# A nanobody against the molybdopterin synthase sulfur carrier subunit

The surface this nanobody covered lay on a bacterial protein, the sulfur carrier subunit of molybdopterin synthase. It ran from a sheet of strands across neighboring loops to the C-terminal tail, mixing nonpolar side chains with polar and charged ones.

The target sequence was: MKVQLRYFASIREALGTGSEALDTQARTLAELRAELVARGGAYAEALAPGNSVRVALNQTMSDETAVLSEGAEVGFFPPVTGG

The starting nanobody was: QGQLVESGGGLVQPGGSLRLSCADAGSDFELYVLAWYRQAPGKERELVARINLFEKTEYADFVKGRFTISRDNAKSTLYLQMNSLKPEDTAMYYCARYDEFRKPKEFYWGQGTRVTVSA

The predicted pose of the binder on its target:
């Protein structure tokens, strides 16, 4: 399926891009994050499972158990530093 | 004084327009939910509009169609364009931000800017 990825704040800065389109076989946000981590380099560092990374699906706050659909927009962003 | 500074309020005739601005000197602006609230004398503070980090918007029923909320993350500034103003829009208008994931929610408020719509 095709998905649209958006990266915010320090994740955008670490990856050097704020967006990308991806053709993926991932079915959940957790599987998608793992696929991105598997790229290595900045992706592995920024999205590592031990990092606090928040996710959104179709412009709504979500969690990693959410199921992807064709054309989904997925956001990755860090927690706010004060909280 | 907080980190949020409103401007753009004033006296305007019915049917007029104002644009409110709210500058945030703090960090993490692009990660917050941002909102405008208002409080008229003798009334409770009420939501006018809010916008999340994806720019998804929500408006109170009484202002839908007349007001437009927007954000400029590059300038760390929140806006409220207010058109077709009515005397009942007279209130103190407050800028607010909060982290959607924080429980309980903790709102950070500006000092407010006064809007007076006088016949």
């Amino acid at each position: 399926m095709k998905v649209q990825l958006r990266y915010f704040a320090s994740i955008r800065e670490a990856l050097g891009t704020g967006s990308e389109a991806l053709d993926t076989q991932a079915r959940t946000l957790a599987e998608l994050r793992a696929e991105l981590v598997a790229r290595g380099g900045a992706y592995a560092e920024a999205l590592a499972p031990g990092n606090s990374v928040r996710v959104a699906l179709n412009q709504t706050m979500s969690d990693e158990t959410a199921v992807l659909s064709e054309g989904a927009e997925v956001g990755f962003f860090p927690p706010v530093t004060g909280g | 004084q907080g980190q949020l500074v409103e401007s753009g309020g004033g006296l305007v005739q019915p049917g007029g327009s104002l644009r409110l601005s709210c500058a945030d000197a703090g960090s993490d602006f692009e990660l917050y939910v941002l909102a405008w609230y208002r409080q008229a004398p003798g009334k409770e503070r009420e939501l006018v509009a809010r916008i999340n980090l994806f720019e998804k918007t929500e408006y109170a029923d009484f202002v839908k169609g007349r007001f437009t909320i927007s954000r400029d993350n590059a300038k760390s500034t929140l806006y409220l364009q207010m058109n077709s103003l009515k005397p009942e829009d007279t209130a103190m208008y407050y800028c607010a931000r909060y982290d959607e994931f924080r429980k309980p929610k903790e709102f950070y408020w500006g000092q407010g800017t006064r809007v007076t719509v006088s016949a």

Numbering ran sequentially along each chain, without an antibody scheme. The binder's CDR1 loop lay by the target's A9, R12 and tail, CDR2 faced F8, Q59 and F77, and CDR3 reached R54 and M61. Each variant was compared with the baseline, the best design up to that point. All structures and binding effects were computed, and none was tested by experiment.

## 1. F54Q

The binder's F54, in CDR2, rested against the target's F8, A56, Q59 and G75. Incorporating F54Q was predicted to reduce affinity. The variant could not be placed reliably on the target, but a polar amide was probably a poor replacement for a broad nonpolar ring. The starting design remained the baseline.

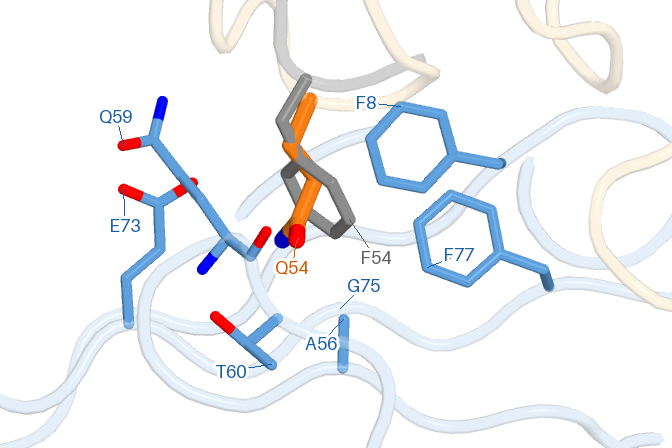
F54Q is shown with the old side chain in gray, the new one in orange, and target residues including F8, A56 and Q59 in blue. Each close-up shows one of several predicted models, with close polar atoms joined by dashes; the text goes by what most predictions agree on, which may be fewer bonds.

## 2. Y32F

In CDR1, the binder's Y32 leaned on V80 in the target's tail. When the Y32F variant was assessed, it was predicted to bind about as strongly as the baseline. Phenylalanine kept the V80 contact, suggesting that the hydroxyl added little. The substitution was not carried forward.

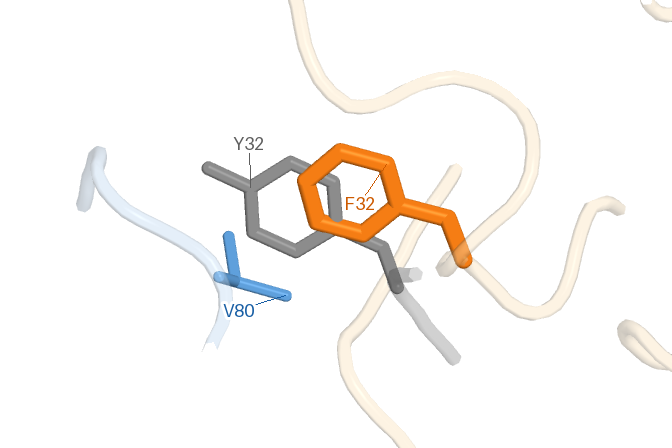
Y32F is shown beside the target's V80.

## 3. L53M

The binder's L53, in CDR2, sat against the target's F8, M61 and F77. In our computational screen, L53M was predicted to strengthen binding, and it entered the baseline. Methionine touched F8 and F77 but no longer M61, so the contacts alone did not explain the gain. Its flexible, unbranched chain may have fitted the aromatic rings more comfortably.

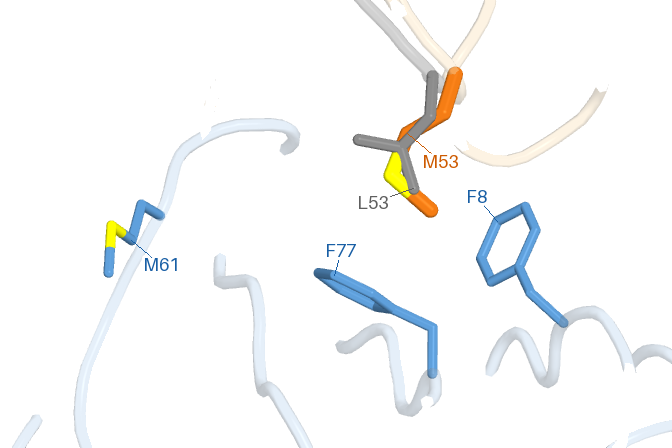
L53M is shown with the target's F8, M61 and F77.

## 4. D28G/L31V

In CDR1, D28 touched the target's V80 and hydrogen-bonded to T81, including its backbone, while the binder's L31 nestled among A9, F77, P78 and V80. For D28G/L31V, predicted binding was lower, and the pair was dropped.

Glycine only grazed V80, and valine reached just F77 and V80, although the binder's E30 gained contact with the target's F8. The lost hydrogen bonds, the reduced packing or both could have been responsible.

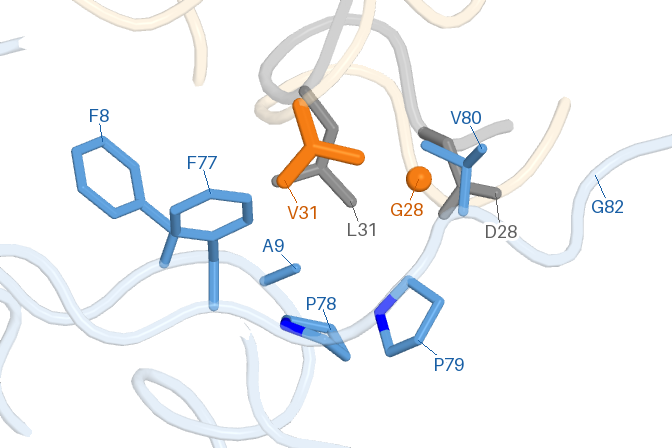
D28G/L31V is shown with target residues including A9, F77, P78 and V80.

## 5. E30W/F54H

The binder's E30, in CDR1, formed a salt bridge with the target's R12, touched A9 and hydrogen-bonded to its backbone. F54 lay against the target's F8, A56 and Q59. With E30W/F54H, the modeled binder appeared to bind far less tightly, so neither substitution was kept.

No dependable arrangement of the complex emerged. Tryptophan could not supply glutamate's charge, and histidine was more polar than phenylalanine, but this variant could not separate those possible costs.

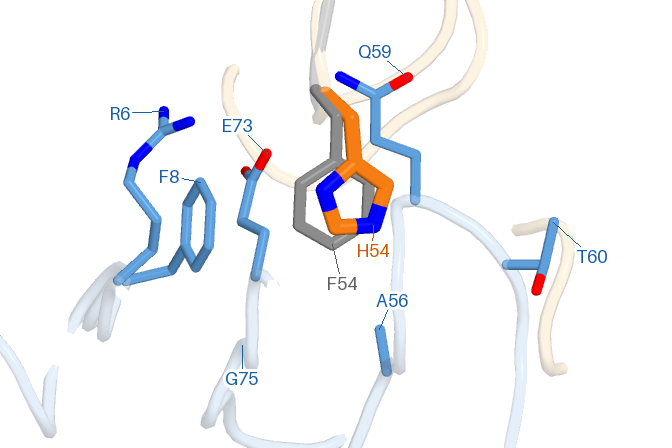
F54H is shown laid onto the baseline's pose, near the target's F8, A56 and Q59.

## 6. F101P

In CDR3, the binder's F101 pressed against the target's R54, M61 and F77. With F101P, the computed affinity fell, and phenylalanine stayed. The variant's position on the target was uncertain. Proline presumably lacked the reach of the aromatic ring, and it may also have bent the loop.

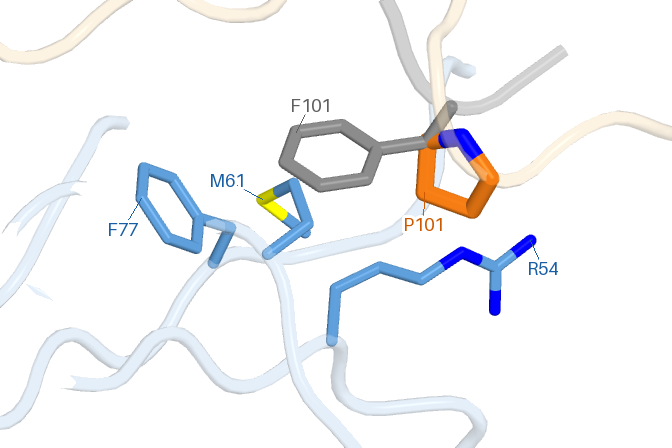
F101P is shown with the target's R54, M61 and F77.

## 7. Y32S

The binder's Y32 still rested on the target's V80. Incorporating Y32S was expected to reduce affinity, and the baseline stood. Serine made no lasting contact with the target. Since phenylalanine had been tolerated here, the useful part of tyrosine was probably its ring.

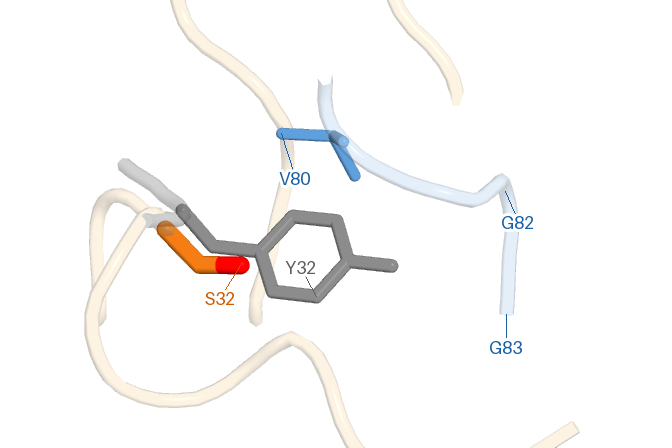
Y32S is shown near the target's V80, G82 and G83.

## 8. S27T/M53V

The binder's S27, in CDR1, only brushed the target's T81, whereas M53 lay against the target's F8 and F77. On assessment, the S27T/M53V variant was predicted to bind less strongly than the baseline and was set aside. Its contacts could not be assigned with confidence. A short, branched valine might have failed to reach the rings, though threonine could also have contributed.

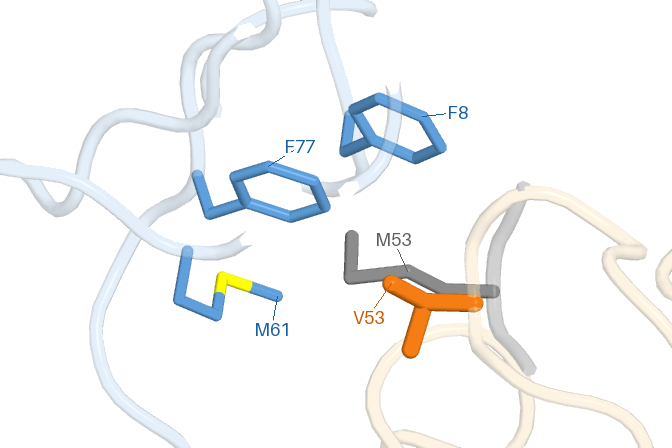
M53V is shown with the target's F8, M61 and F77.

## 9. K56S

In CDR2, the binder's K56 made only glancing contact with the target's Q59 and T60. Our calculations predicted that K56S would strengthen binding, and it joined L53M in the baseline.

Serine hydrogen-bonded to Q59. The binder's N52 also gained a hydrogen bond to Q59, and its D28 gained one to the target's G82 backbone, while F101 lost contact with the target's R54. A short hydroxyl side chain probably suited the glutamine better than a long, mobile lysine had.

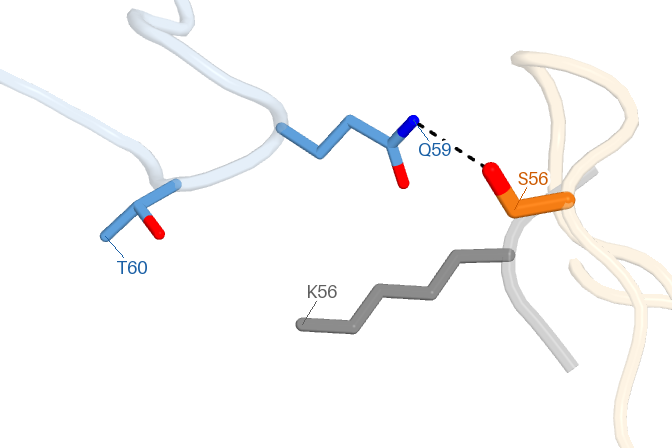
K56S is shown beside the target's Q59 and T60.

## 10. S27N

The binder's S27 lay at the rim of the interface, skimming the target's T81. For S27N, computed binding held about steady, and serine was retained. Asparagine found no consistent partner on the target, which suggested that little depended on that light touch.

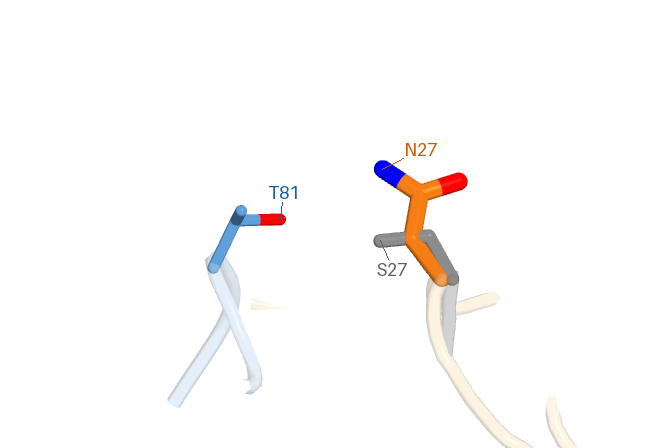
S27N is shown near the target's T81.

## 11. M53P/R102A

The binder's M53 contacted the target's F8 and F77, while R102, in CDR3, had no stable contact across the interface. With M53P/R102A, the binder appeared in the predictions to bind less tightly, and the pair was discarded.

Proline still touched both rings, and the binder's F54 even gained contact with the target's R6, E73 and G75, so the contacts did not explain the loss. Proline may have strained CDR2, or removing arginine may have mattered indirectly.

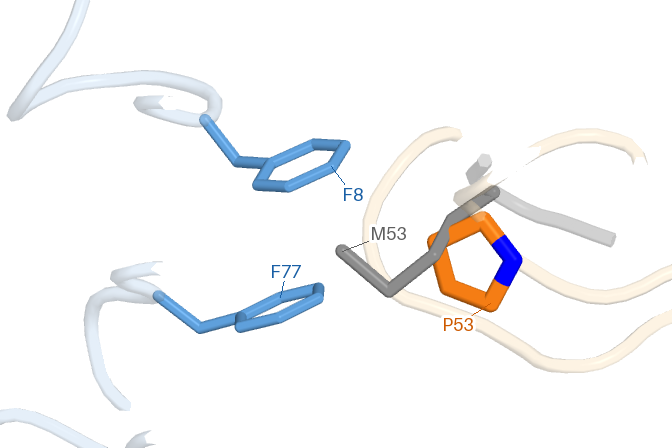
M53P is shown with the target's F8 and F77.

## 12. E100P/K103R

Neither E100 nor K103, both in the binder's CDR3, touched the target consistently in this baseline. With E100P/K103R, the predicted affinity rose, and both substitutions were carried forward.

Proline settled against the target's M61, while arginine made no lasting contact. The binder's M53 now reached M61 too, and its F54 gained the target's R6 and E73. Proline may have supplied nonpolar surface while stiffening the loop, but this variant alone could not divide the credit.

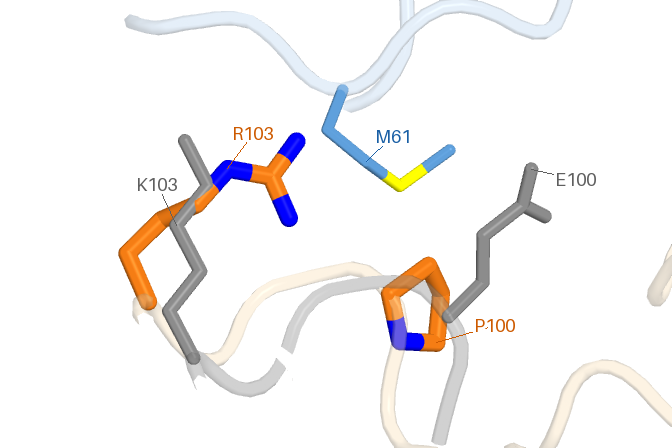
E100P/K103R is shown with the target's M61.

## 13. K105L

Farther along CDR3, the binder's K105 had no regular partner on the target. Incorporating K105L was not expected to alter affinity appreciably, and lysine stayed. Leucine found no partner either, so the position probably lay too far from the interface for this change to matter.

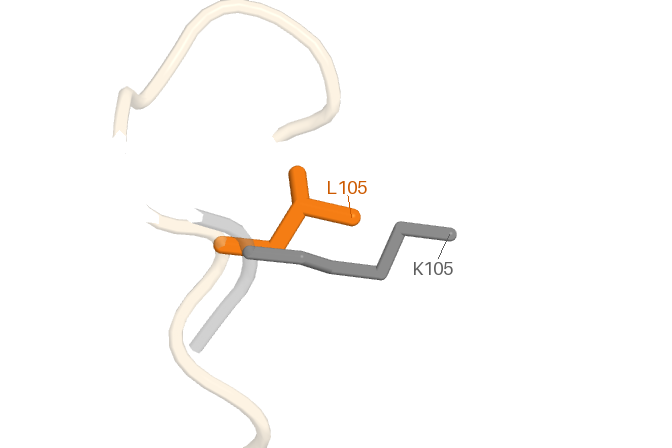
K105L is shown with no target residue close enough to be drawn.

## 14. P100S

The binder's P100 rested on the target's M61. When binding was assessed for P100S, the variant was predicted to bind far less strongly than the baseline, so proline remained. Serine scarcely reached M61. This single substitution supported a role for proline itself, whether through packing, a constrained backbone or both.

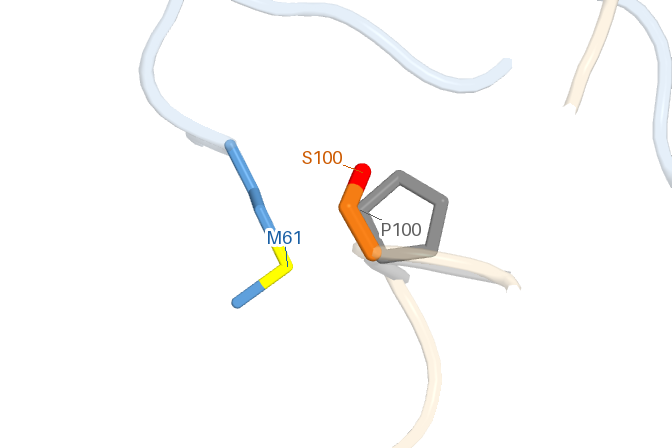
P100S is shown beside the target's M61.

## 15. F101I

By now the binder's F101 lay against the target's R54, V55, M61 and F77. In our computational screen, F101I was predicted to weaken binding greatly, and it was not adopted. The model offered no trustworthy placement. Together with F101P, this suggested that nonpolar character was insufficient and that the site favored a large, flat ring.

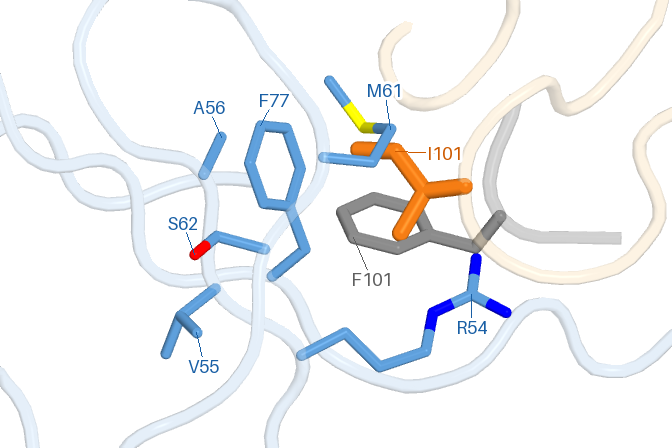
F101I is shown laid onto the baseline's pose, near the target's R54, V55, M61 and F77.

## 16. D99W

In CDR3, the binder's D99 formed a salt bridge with the target's R54 and touched V80. For D99W, predicted binding was far lower, and aspartate was kept.

Tryptophan lay against the target's F77 and V80, but the salt bridge was gone. Elsewhere, the binder's L31 gained contact with the target's F8, and F101 with T60. However, the binder's M53 and P100 lost M61, and its F54 lost F77. The added bulk probably disturbed neighboring packing without making up for the missing charge pair.

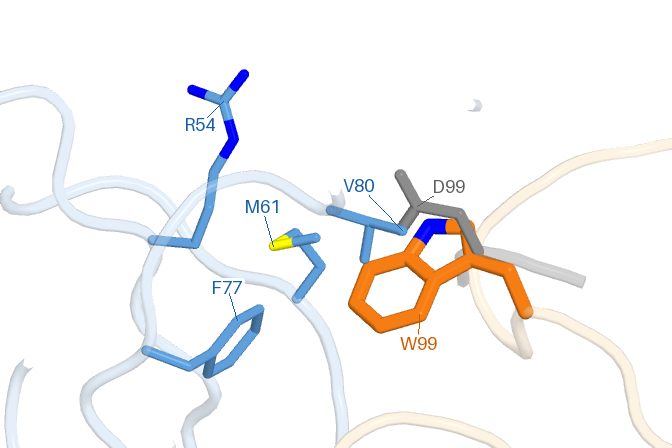
D99W is shown with the target's R54, M61, F77 and V80.

## 17. F54H

The binder's F54 now spread across the target's R6, F8, A56, Q59, E73, G75 and F77. With F54H, the computed affinity fell sharply, and the baseline was unchanged. The new contacts could not be established. As with glutamine, a more polar side chain seemed ill suited to this patch, even when it retained an aromatic ring.

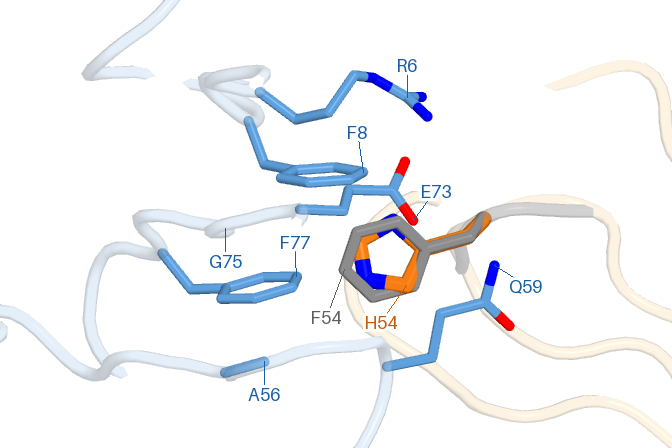
F54H is shown laid onto the baseline's pose, among target residues including F8, A56, Q59 and F77.

## What the target favored

The best design carried L53M/K56S/E100P/K103R. It was predicted to bind far better than the starting nanobody, and its interface was modeled with moderate confidence.

Its sequence was: QGQLVESGGGLVQPGGSLRLSCADAGSDFELYVLAWYRQAPGKERELVARINMFESTEYADFVKGRFTISRDNAKSTLYLQMNSLKPEDTAMYYCARYDPFRRPKEFYWGQGTRVTVSA

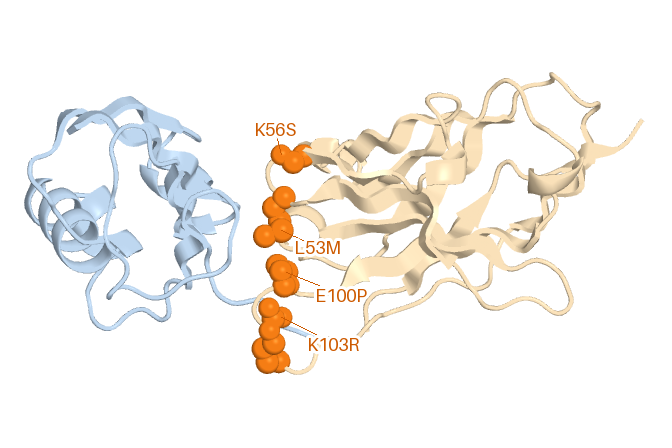
The whole final complex is shown with the target in pale blue, the binder in pale orange, and side chains that differ from the start as orange spheres.

The predictions favored a closely fitted nonpolar center over the target's F8, M61 and F77. On the binder, that meant phenylalanines at 54 and 101, a flexible methionine at 53 and proline at 100. Toward the target's tail, L31 and an aromatic ring at 32, either tyrosine or phenylalanine, covered V80.

Around that center, the favored design matched polar groups. The binder's D99 and E30 paired with the target's R54 and R12, respectively, its N52 and small S56 hydrogen-bonded to Q59, and its D28 held the tail at T81 and G82. The case for D28, E30 and L31 was less direct, because none was changed alone.

The predictions argued against polar side chains at binder position 54, nonaromatic replacements at 101, serine at 32 or 100, and a bulky ring in place of the charge at 99. Valine and proline at 53 were also disfavored, though only in paired substitutions. The single changes at peripheral positions 27 and 105 made little predicted difference.